Side-chain preferences of a nanobody modelled against a Gfo/Idh/MocA family protein

The site on this Gfo/Idh/MocA family protein from Rhodoferax sp. posed a mixed chemical problem. Its helices, strands and loops placed nonpolar side chains and exposed backbone among acidic and basic residues, so a binder had to cover greasy surface while accommodating charges of both signs. All structures were computed, and every statement about binding is a prediction drawn from the modelled interface, with nothing measured.

Target sequence: MAIALGIIGAGNIFPAYLRTLKRSRLFRIVGVADAVPAAAQKRAEEFGLPFMTVEQLLASDASIVLNLTPPQAHHTTGLQVLNAGKHFFTEKPLAATFAQGKELVALAKRKKLRIGCAPDTFLGAGA

Starting nanobody (VHH) sequence: QVQLVESGGGLVQAGGSLRLSCAASGSDFDLYPMGWYRQAPGKQREVVATSYTETTAYYADSVKGRFTISRDNDKNTVDLQMNNLKPEDTADYYCRAKRVVTFALILSYWGQGTQVTVSS

Predicted complex (target, then binder):
């Protein structure tokens, strides 16, 4: 009964997050995506995970997306995730500017979705 | 709480067009990604297209360029314009409203379906 988690962002911080996520048993990683598909393919092969395009991941039944993209992509990625109706959790900072972060928070509130900075915002099962 | 009623299915010749419509009842329509799914005989139900906002959508590779999903938040409708239809598009077509509630809870509301048959 694991929580279906999608990951967007397959760069240098990815391995550290994946080691923690694989130990928790709370999450099933349904896919890894990146704006540069080759980066996601490499990490998917390296860690034995499904590769997805960003489009495919947003259309999947993942309930939460973990964003590990560089900060300049946080706003665009957050909008995509929240508009796809999924909870958005991201590496700090929430966005590159205060205005961008304010927009993301307002959208999450409008959509009745949760938004936060990982990993300190994940909870136990059923939360 | 959310009710979905599909219409517009039928028999059409290959190369032809159909427009499917999904009317949603209830409030909060704009909170839900709304989509069209299909199930052909002997196959699993698959996503065809999903509308996230009035301007953003997802399309399965098999329908890109031929199908257009459109959403009207004022009328609470999601339409699927299907052009250049092929026999492999033959399926039952279903409207879905999906909402992620908790980390572990996803609610799905489905219509009853509408049959599309594409003859050669």
């Amino acid at each position: 009964m694991a929580i279906a988690l999608g990951i967007i962002g397959a760069g240098n911080i990815f391995p550290a997050y994946l080691r923690t996520l694989k130990r928790s048993r709370l999450f099933r990683i349904v896919g890894v995506a990146d704006a540069v598909p080759a980066a996601a393919q490499k990490r998917a092969e390296e860690f034995g995970l499904p590769f997805m395009t960003v489009e495919q991941l947003l259309a999947s039944d993942a309930s939460i997306v973990l964003n590990l993209t560089p900060p300049q992509a946080h706003h665009t990625t957050g909008l995509q995730v929240l508009n796809a109706g999924k909870h958005f959790f991201t590496e700090k900072p929430l966005a590159a500017t205060f205005a961008q972060g304010k927009e993301l928070v307002a959208l999450a509130k409008r959509k009745k979705l949760r938004i936060g900075c990982a990993p300190d915002t994940f909870l136990g099962a059923g939360a | 709480q959310v009710q979905l009623v599909e219409s517009g299915g039928g028999l059409v010749q290959a190369g032809g067009s159909l427009r499917l419509s999904c009317a949603a009842s209830g409030s909060d329509f704009d909170l839900y990604p709304m989509g069209w799914y299909r199930q052909a005989p002997g196959k699993q139900r698959e996503v065809v297209a999903t509308s996230y906002t009035e301007t953003t959508a997802y399309y399965a590779d098999s329908v890109k360029g031929r199908f257009t999903i459109s959403r009207d938040n004022d009328k609470n409708t999601v339409d699927l314009q299907m052009n250049n239809l092929k026999p492999e598009d033959t399926a039952d077509y279903y409207c879905r409203a999906k909402r992620v509630v908790t980390f572990a809870l996803i609610l799905s509301y489905w219509g009853q379906g509408t049959q599309v048959t594409v003859s050669s």

Residues are numbered sequentially along each chain, not by an antibody scheme. Each trial was compared with the parent sequence, meaning the best design up to that point.

In trial 1, Y52F+F103Y was expected to give a stronger binder and became the parent sequence. In the binder's CDR2, Tyr52 had hydrogen-bonded to the backbone of target Leu58 and Ala59 and packed against Asn83 and Ala84. Phe52 instead made nonpolar contact with Leu58, Ala59 and Ala84, while binder Tyr58 gained contact with target Gln56. In CDR3, Tyr103 kept the contacts of Phe103, lying against target Ile3, Ile64, His87, Phe89 and Arg114 with a backbone hydrogen bond to Ser63. The trial did not separate the effects of the two mutations.

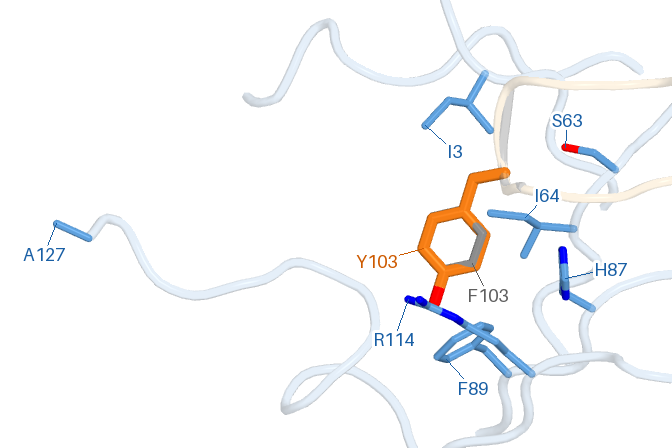
F103Y beside target Ile3, Ile64, His87, Phe89 and Arg114, with the old side chain gray, the new one orange and target residues blue. Throughout, dashed lines are the polar contacts of just the one model drawn; the discussion ignores those that don't recur across predictions.

Trial 2, F52T, was predicted to be very harmful. Thr52 touched target Asn83 but left the Leu58, Ala59 and Ala84 patch. Its neighbor Thr53 gained hydrogen bonds to target Asn83 and Lys111, while binder Asp28 lost its salt bridge to Lys112. The new polar contacts apparently could not replace a ring spanning nonpolar surface.

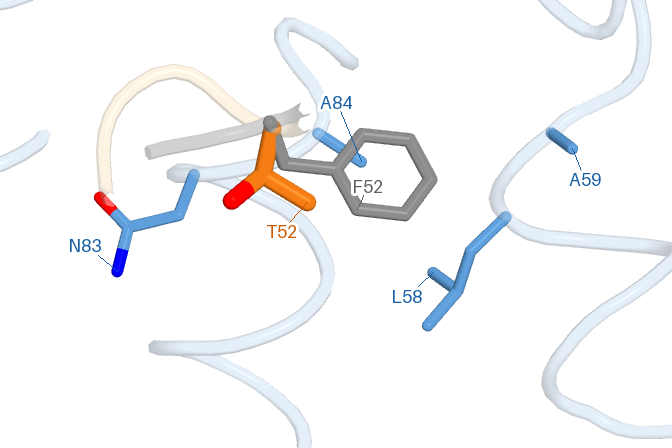
F52T with target Leu58, Ala59, Asn83 and Ala84.

R99D+V101Q, in trial 3, was expected to make a much weaker binder. These CDR3 mutations removed a like-charge approach between Arg99 and target Lys112, but also the backbone hydrogen bond from Val101 to target His87. Neither new residue held a steady contact, and the pose shifted, with binder Leu31, Val100 and Tyr103 each losing some packing. Which mutation was responsible remained unresolved.

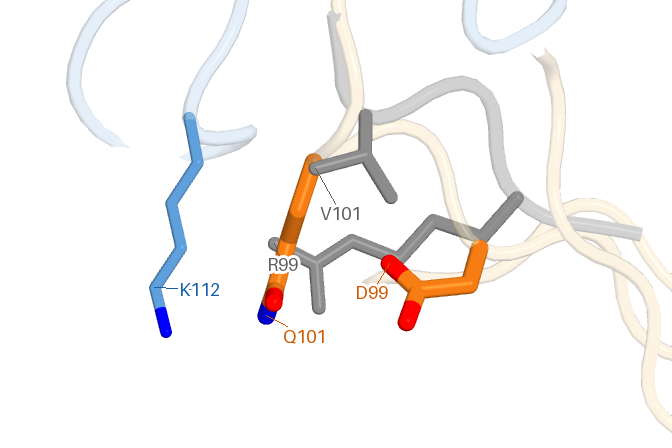
R99D+V101Q with target Lys112.

Trial 4 introduced F52L, which was predicted to be very harmful. No reliable pose emerged to show what replaced the contacts of Phe52 with target Leu58, Ala59 and Ala84. Since leucine is also nonpolar, the size or flat shape of the ring probably mattered.

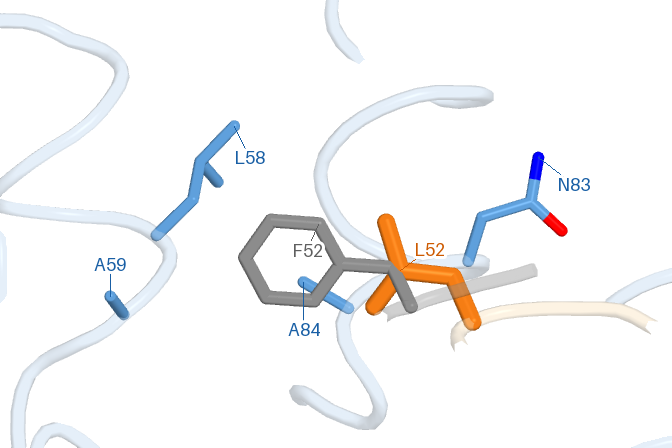
F52L with target Leu58, Ala59, Asn83 and Ala84.

With F52P in trial 5, a much weaker binder was expected. The complex could not be modelled with confidence. Proline lacks the reach of phenylalanine and restricts the backbone, and either feature could have disturbed CDR2.

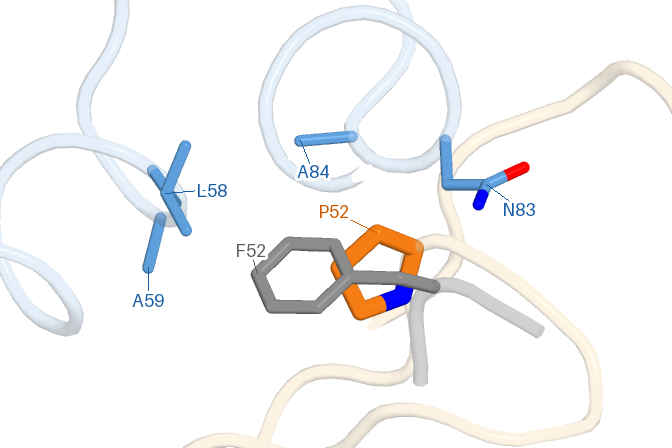
F52P laid onto the parent's pose, with target Leu58, Ala59, Asn83 and Ala84.

Trial 6, T102S, was predicted to be harmless, though without benefit, and the parent sequence was retained. Both side chains only grazed target Ser63 and His87, so the threonine methyl group probably contributed little. Binder Val101 lost its backbone hydrogen bond to His87 at no evident cost.

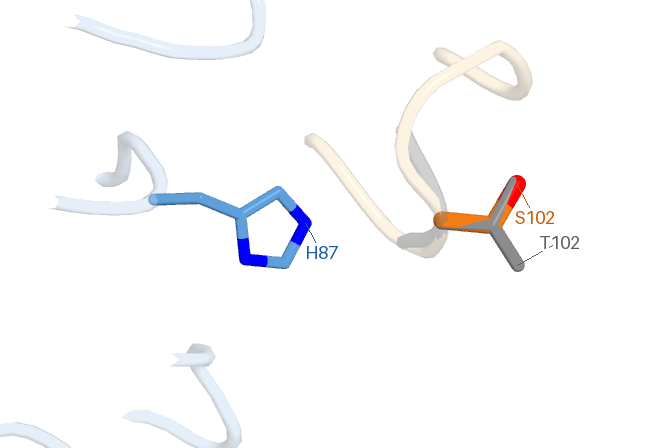
T102S with target His87.

In trial 7, F52Y+Y103L was expected to yield a much weaker binder. The variant had no dependable pose, so its contacts could not be read. Tyr52 had been accommodated in the starting design, which cast suspicion on the loss of the ring lying against target Ile64, His87 and Phe89, but Y103L was not isolated.

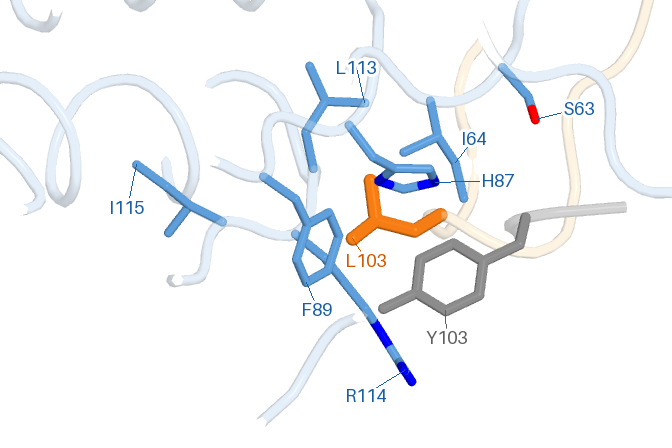
Y103L laid onto the parent's pose, with target Ile64, His87, Phe89 and Arg114.

The CDR3 mutation R96N, in trial 8, was predicted to be very harmful. Arg96 had formed a salt bridge with target Asp61 in the starting design but touched it only lightly in the parent sequence, and the variant gave no trustworthy pose. So slight a contact did not explain the result, although the positive charge or a role in shaping the loop may have mattered.

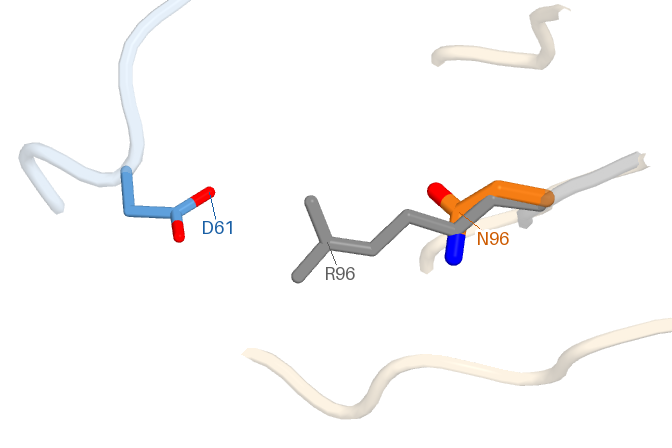
R96N laid onto the parent's pose, with target Asp61.

Trial 9 tested Y103E and gave what was expected to be a much weaker binder. Glu103 formed a salt bridge with target Arg114 and kept the backbone bond to Ser63 and the packing on Ile3 and Ile64. It lost contact with His87 and Phe89, however, and the bond from binder Val101 to His87 disappeared. An ion pair seemed a poor exchange for aromatic packing, perhaps partly because a carboxylate is costly to place against nonpolar residues.

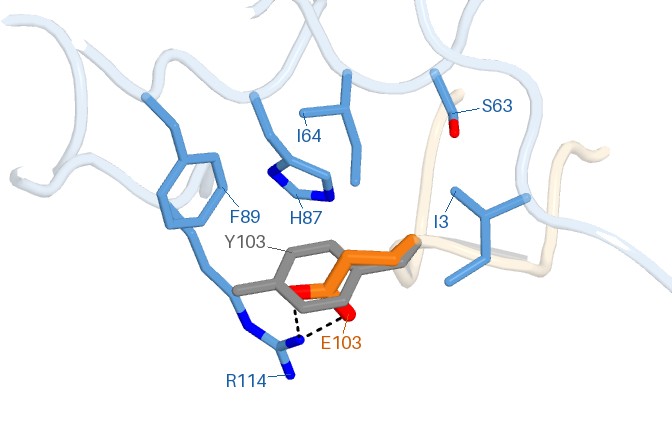
Y103E with target Ile3, Ile64, His87, Phe89 and Arg114.

I106L, in trial 10, was predicted to be helpful and was carried forward. This CDR3 side chain moved its contact from target Ser63 to Asp61, and binder Lys98 gained a hydrogen bond to the backbone of target Ala59. Moving the branch point one carbon farther from the backbone may have let CDR3 settle more closely on this stretch of the target.

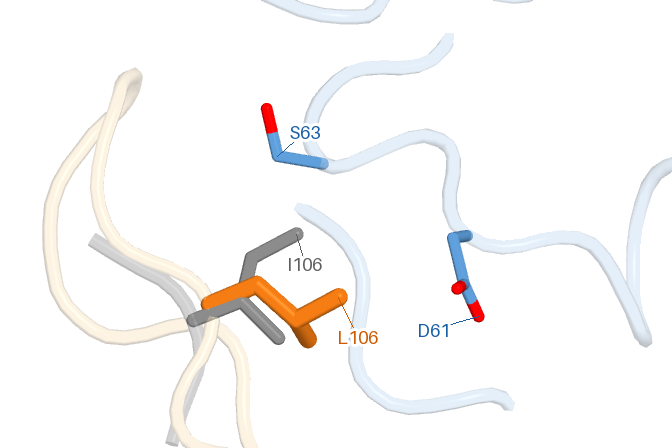
I106L with target Asp61 and Ser63.

Trial 11, P33T, was expected to produce a stronger binder, and it joined the parent sequence. In CDR1, Pro33 had made only marginal contact with target Ala84 and Gly85, whereas Thr33 hydrogen-bonded to the Ala84 backbone. A small residue able to donate a hydrogen bond, which proline cannot, appeared to outweigh the loss of a backbone bond between binder Asp30 and target Lys111.

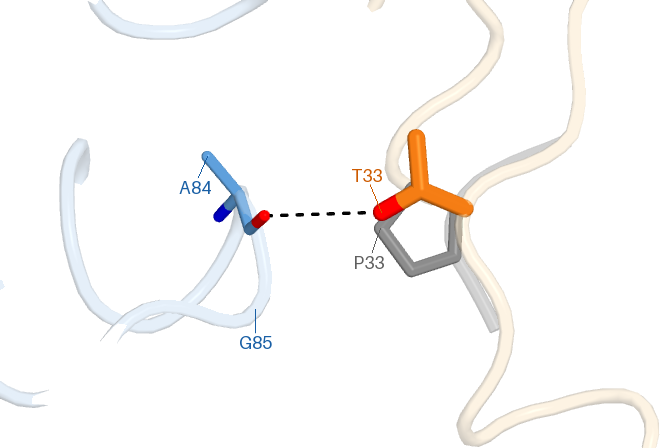
P33T with target Ala84 and Gly85.

In trial 12, Y58F was predicted to be harmless but no improvement, and it was not adopted. Either ring at this CDR2 position rested on target Glu55, Gln56 and Ala59, suggesting that the hydroxyl added little.

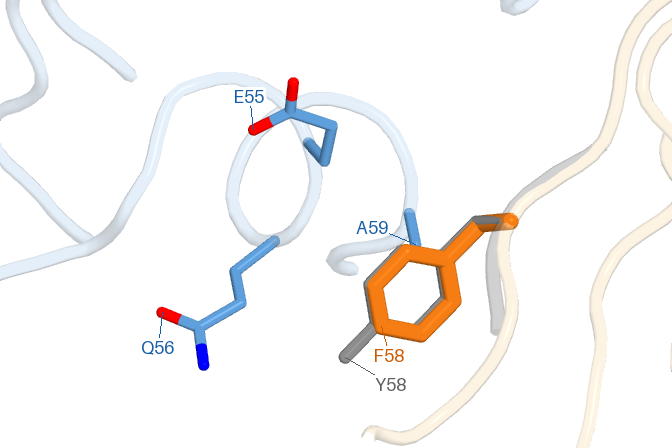
Y58F with target Glu55, Gln56 and Ala59.

A much weaker binder was expected from T33R in trial 13. The threonine that had bonded to target Ala84 was gone, and no credible pose was found. Arginine was plausibly too long for the space, and it may have brought positive charge near target Lys86.

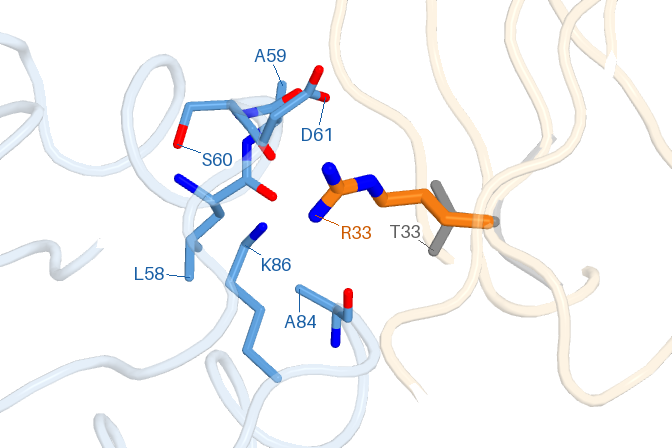
T33R laid onto the parent's pose, with target Leu58, Asp61, Ala84 and Lys86.

Trial 14, L31Y+F52P, was predicted to be very harmful. In CDR1, Tyr31 lay against target Lys111 and Lys112 as Leu31 had. Pro52 kept contact with Ala84 but not with Leu58 or Ala59, and binder Thr33 lost its hydrogen bond. F52P alone had fared similarly in trial 5 and could account for the outcome, leaving the effect of L31Y unknown.

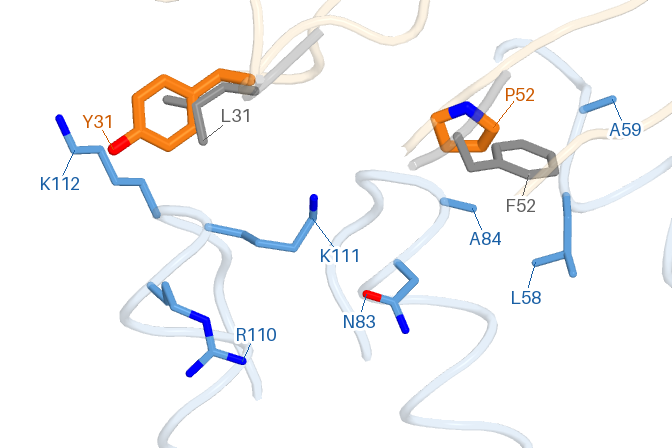
L31Y+F52P with target Leu58, Ala59, Ala84, Lys111 and Lys112.

L31R+L106R, in trial 15, was expected to be a much weaker binder. The leucines had packed on target Lys111 and Lys112 and on Asp61, respectively, and the variant could not be placed reliably. Repulsion between Arg31 and the lysines was a reasonable explanation, but neither mutation was tested alone.

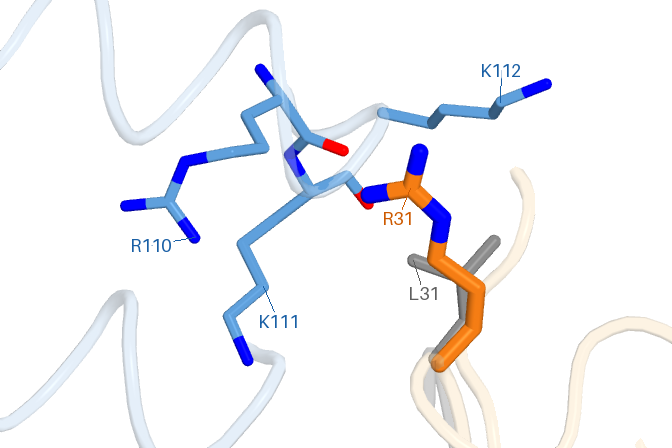
L31R laid onto the parent's pose, with target Arg110, Lys111 and Lys112.

In trial 16, R99L+V100Y was predicted to be very harmful. Binder Arg99 had been at the fringe of target Lys112 and Val100 had rested against Ser63, while the variant's pose was uncertain. A tyrosine may have crowded the valine's position, though the loss of Arg99 could also have contributed.

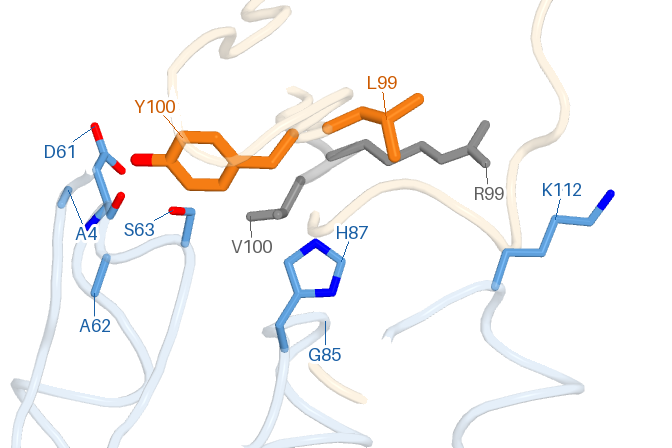
R99L+V100Y laid onto the parent's pose, with target Asp61, Ser63, His87 and Lys112.

Trial 17, F52Y, was expected to give a weaker binder. Tyr52 regained its hydrogen bonds to the backbone of target Leu58 and Ala59 but no longer packed on Ala59, and binder Tyr58 lost contact with Gln56. The bonds may not have repaid the cost of stripping water from the hydroxyl and fitting it in. This suggested that Y52F had contributed to the gain in trial 1.

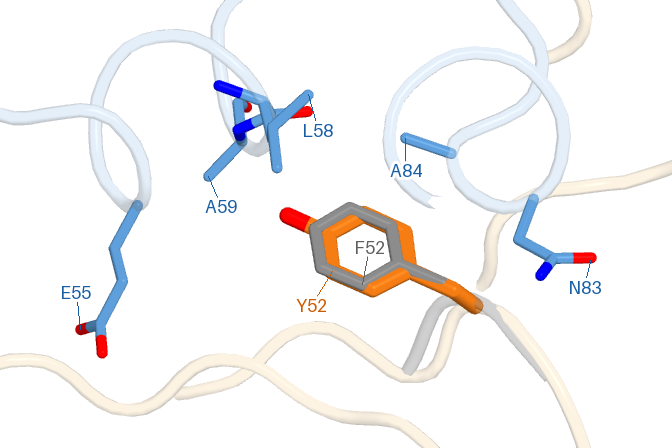
F52Y with target Leu58, Ala59, Asn83 and Ala84.

For trial 18, the mutation L31D was predicted to be harmful. Asp31 formed a salt bridge with target Lys112 but gave up the leucine's packing on Lys111 and Lys112. Binder Thr33 and Val101 lost their hydrogen bonds, and Arg99 came close to the like charge of Lys112. The lysines seemed more useful as hydrocarbon surface than as charge partners here.

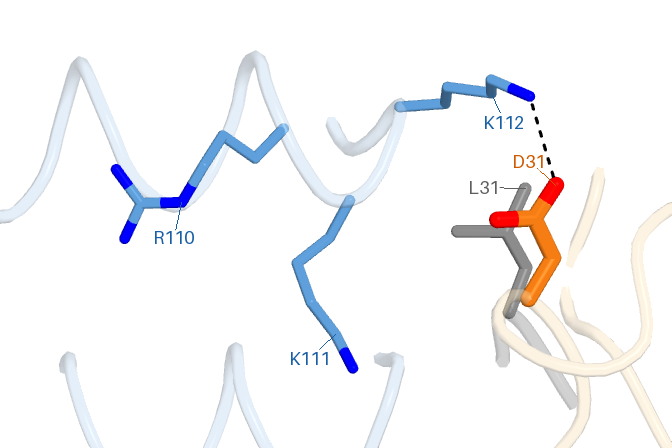
L31D with target Arg110, Lys111 and Lys112.

The best design overall was that of trial 11, carrying P33T+Y52F+F103Y+I106L. It was expected to be a much stronger binder than the starting design, and its interface was modelled with confidence.

Final sequence: QVQLVESGGGLVQAGGSLRLSCAASGSDFDLYTMGWYRQAPGKQREVVATSFTETTAYYADSVKGRFTISRDNDKNTVDLQMNNLKPEDTADYYCRAKRVVTYALLLSYWGQGTQVTVSS

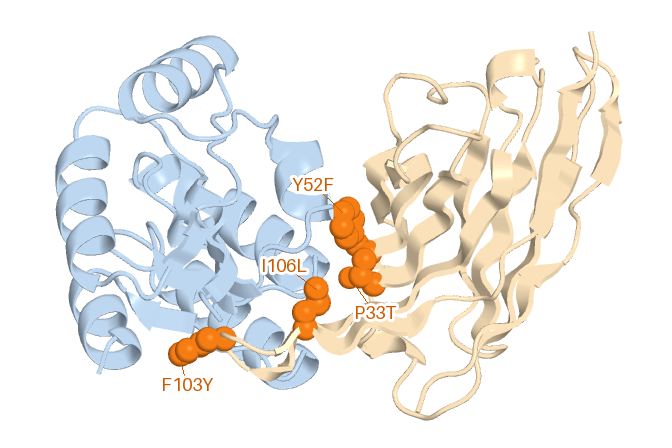
The final complex, with the target pale blue, the binder pale orange and side chains that differ from the start as orange spheres.

The predictions favored an interface carried by aromatic rings at binder positions 52 and 103. Phenylalanine suited position 52, over target Leu58, Ala59 and Ala84, better than tyrosine and far better than leucine, threonine or proline. Tyr103 covered target Ile3, Ile64, His87, Phe89 and Arg114, although its advantage over phenylalanine was never isolated. Around these, the models preferred Thr33 bonding to the target's Ala84 backbone, Leu31 against Lys111 and Lys112, and Leu106 and Arg96 beside Asp61. Binder Lys98 and framework Lys64 formed salt bridges with target Asp61 and Glu55, respectively, but were not varied. Position 58 accepted tyrosine or phenylalanine, and position 102 threonine or serine. The predictions argued against losing the ring at 52, placing arginine at 33, or trading packing for a salt bridge at 31 or 103.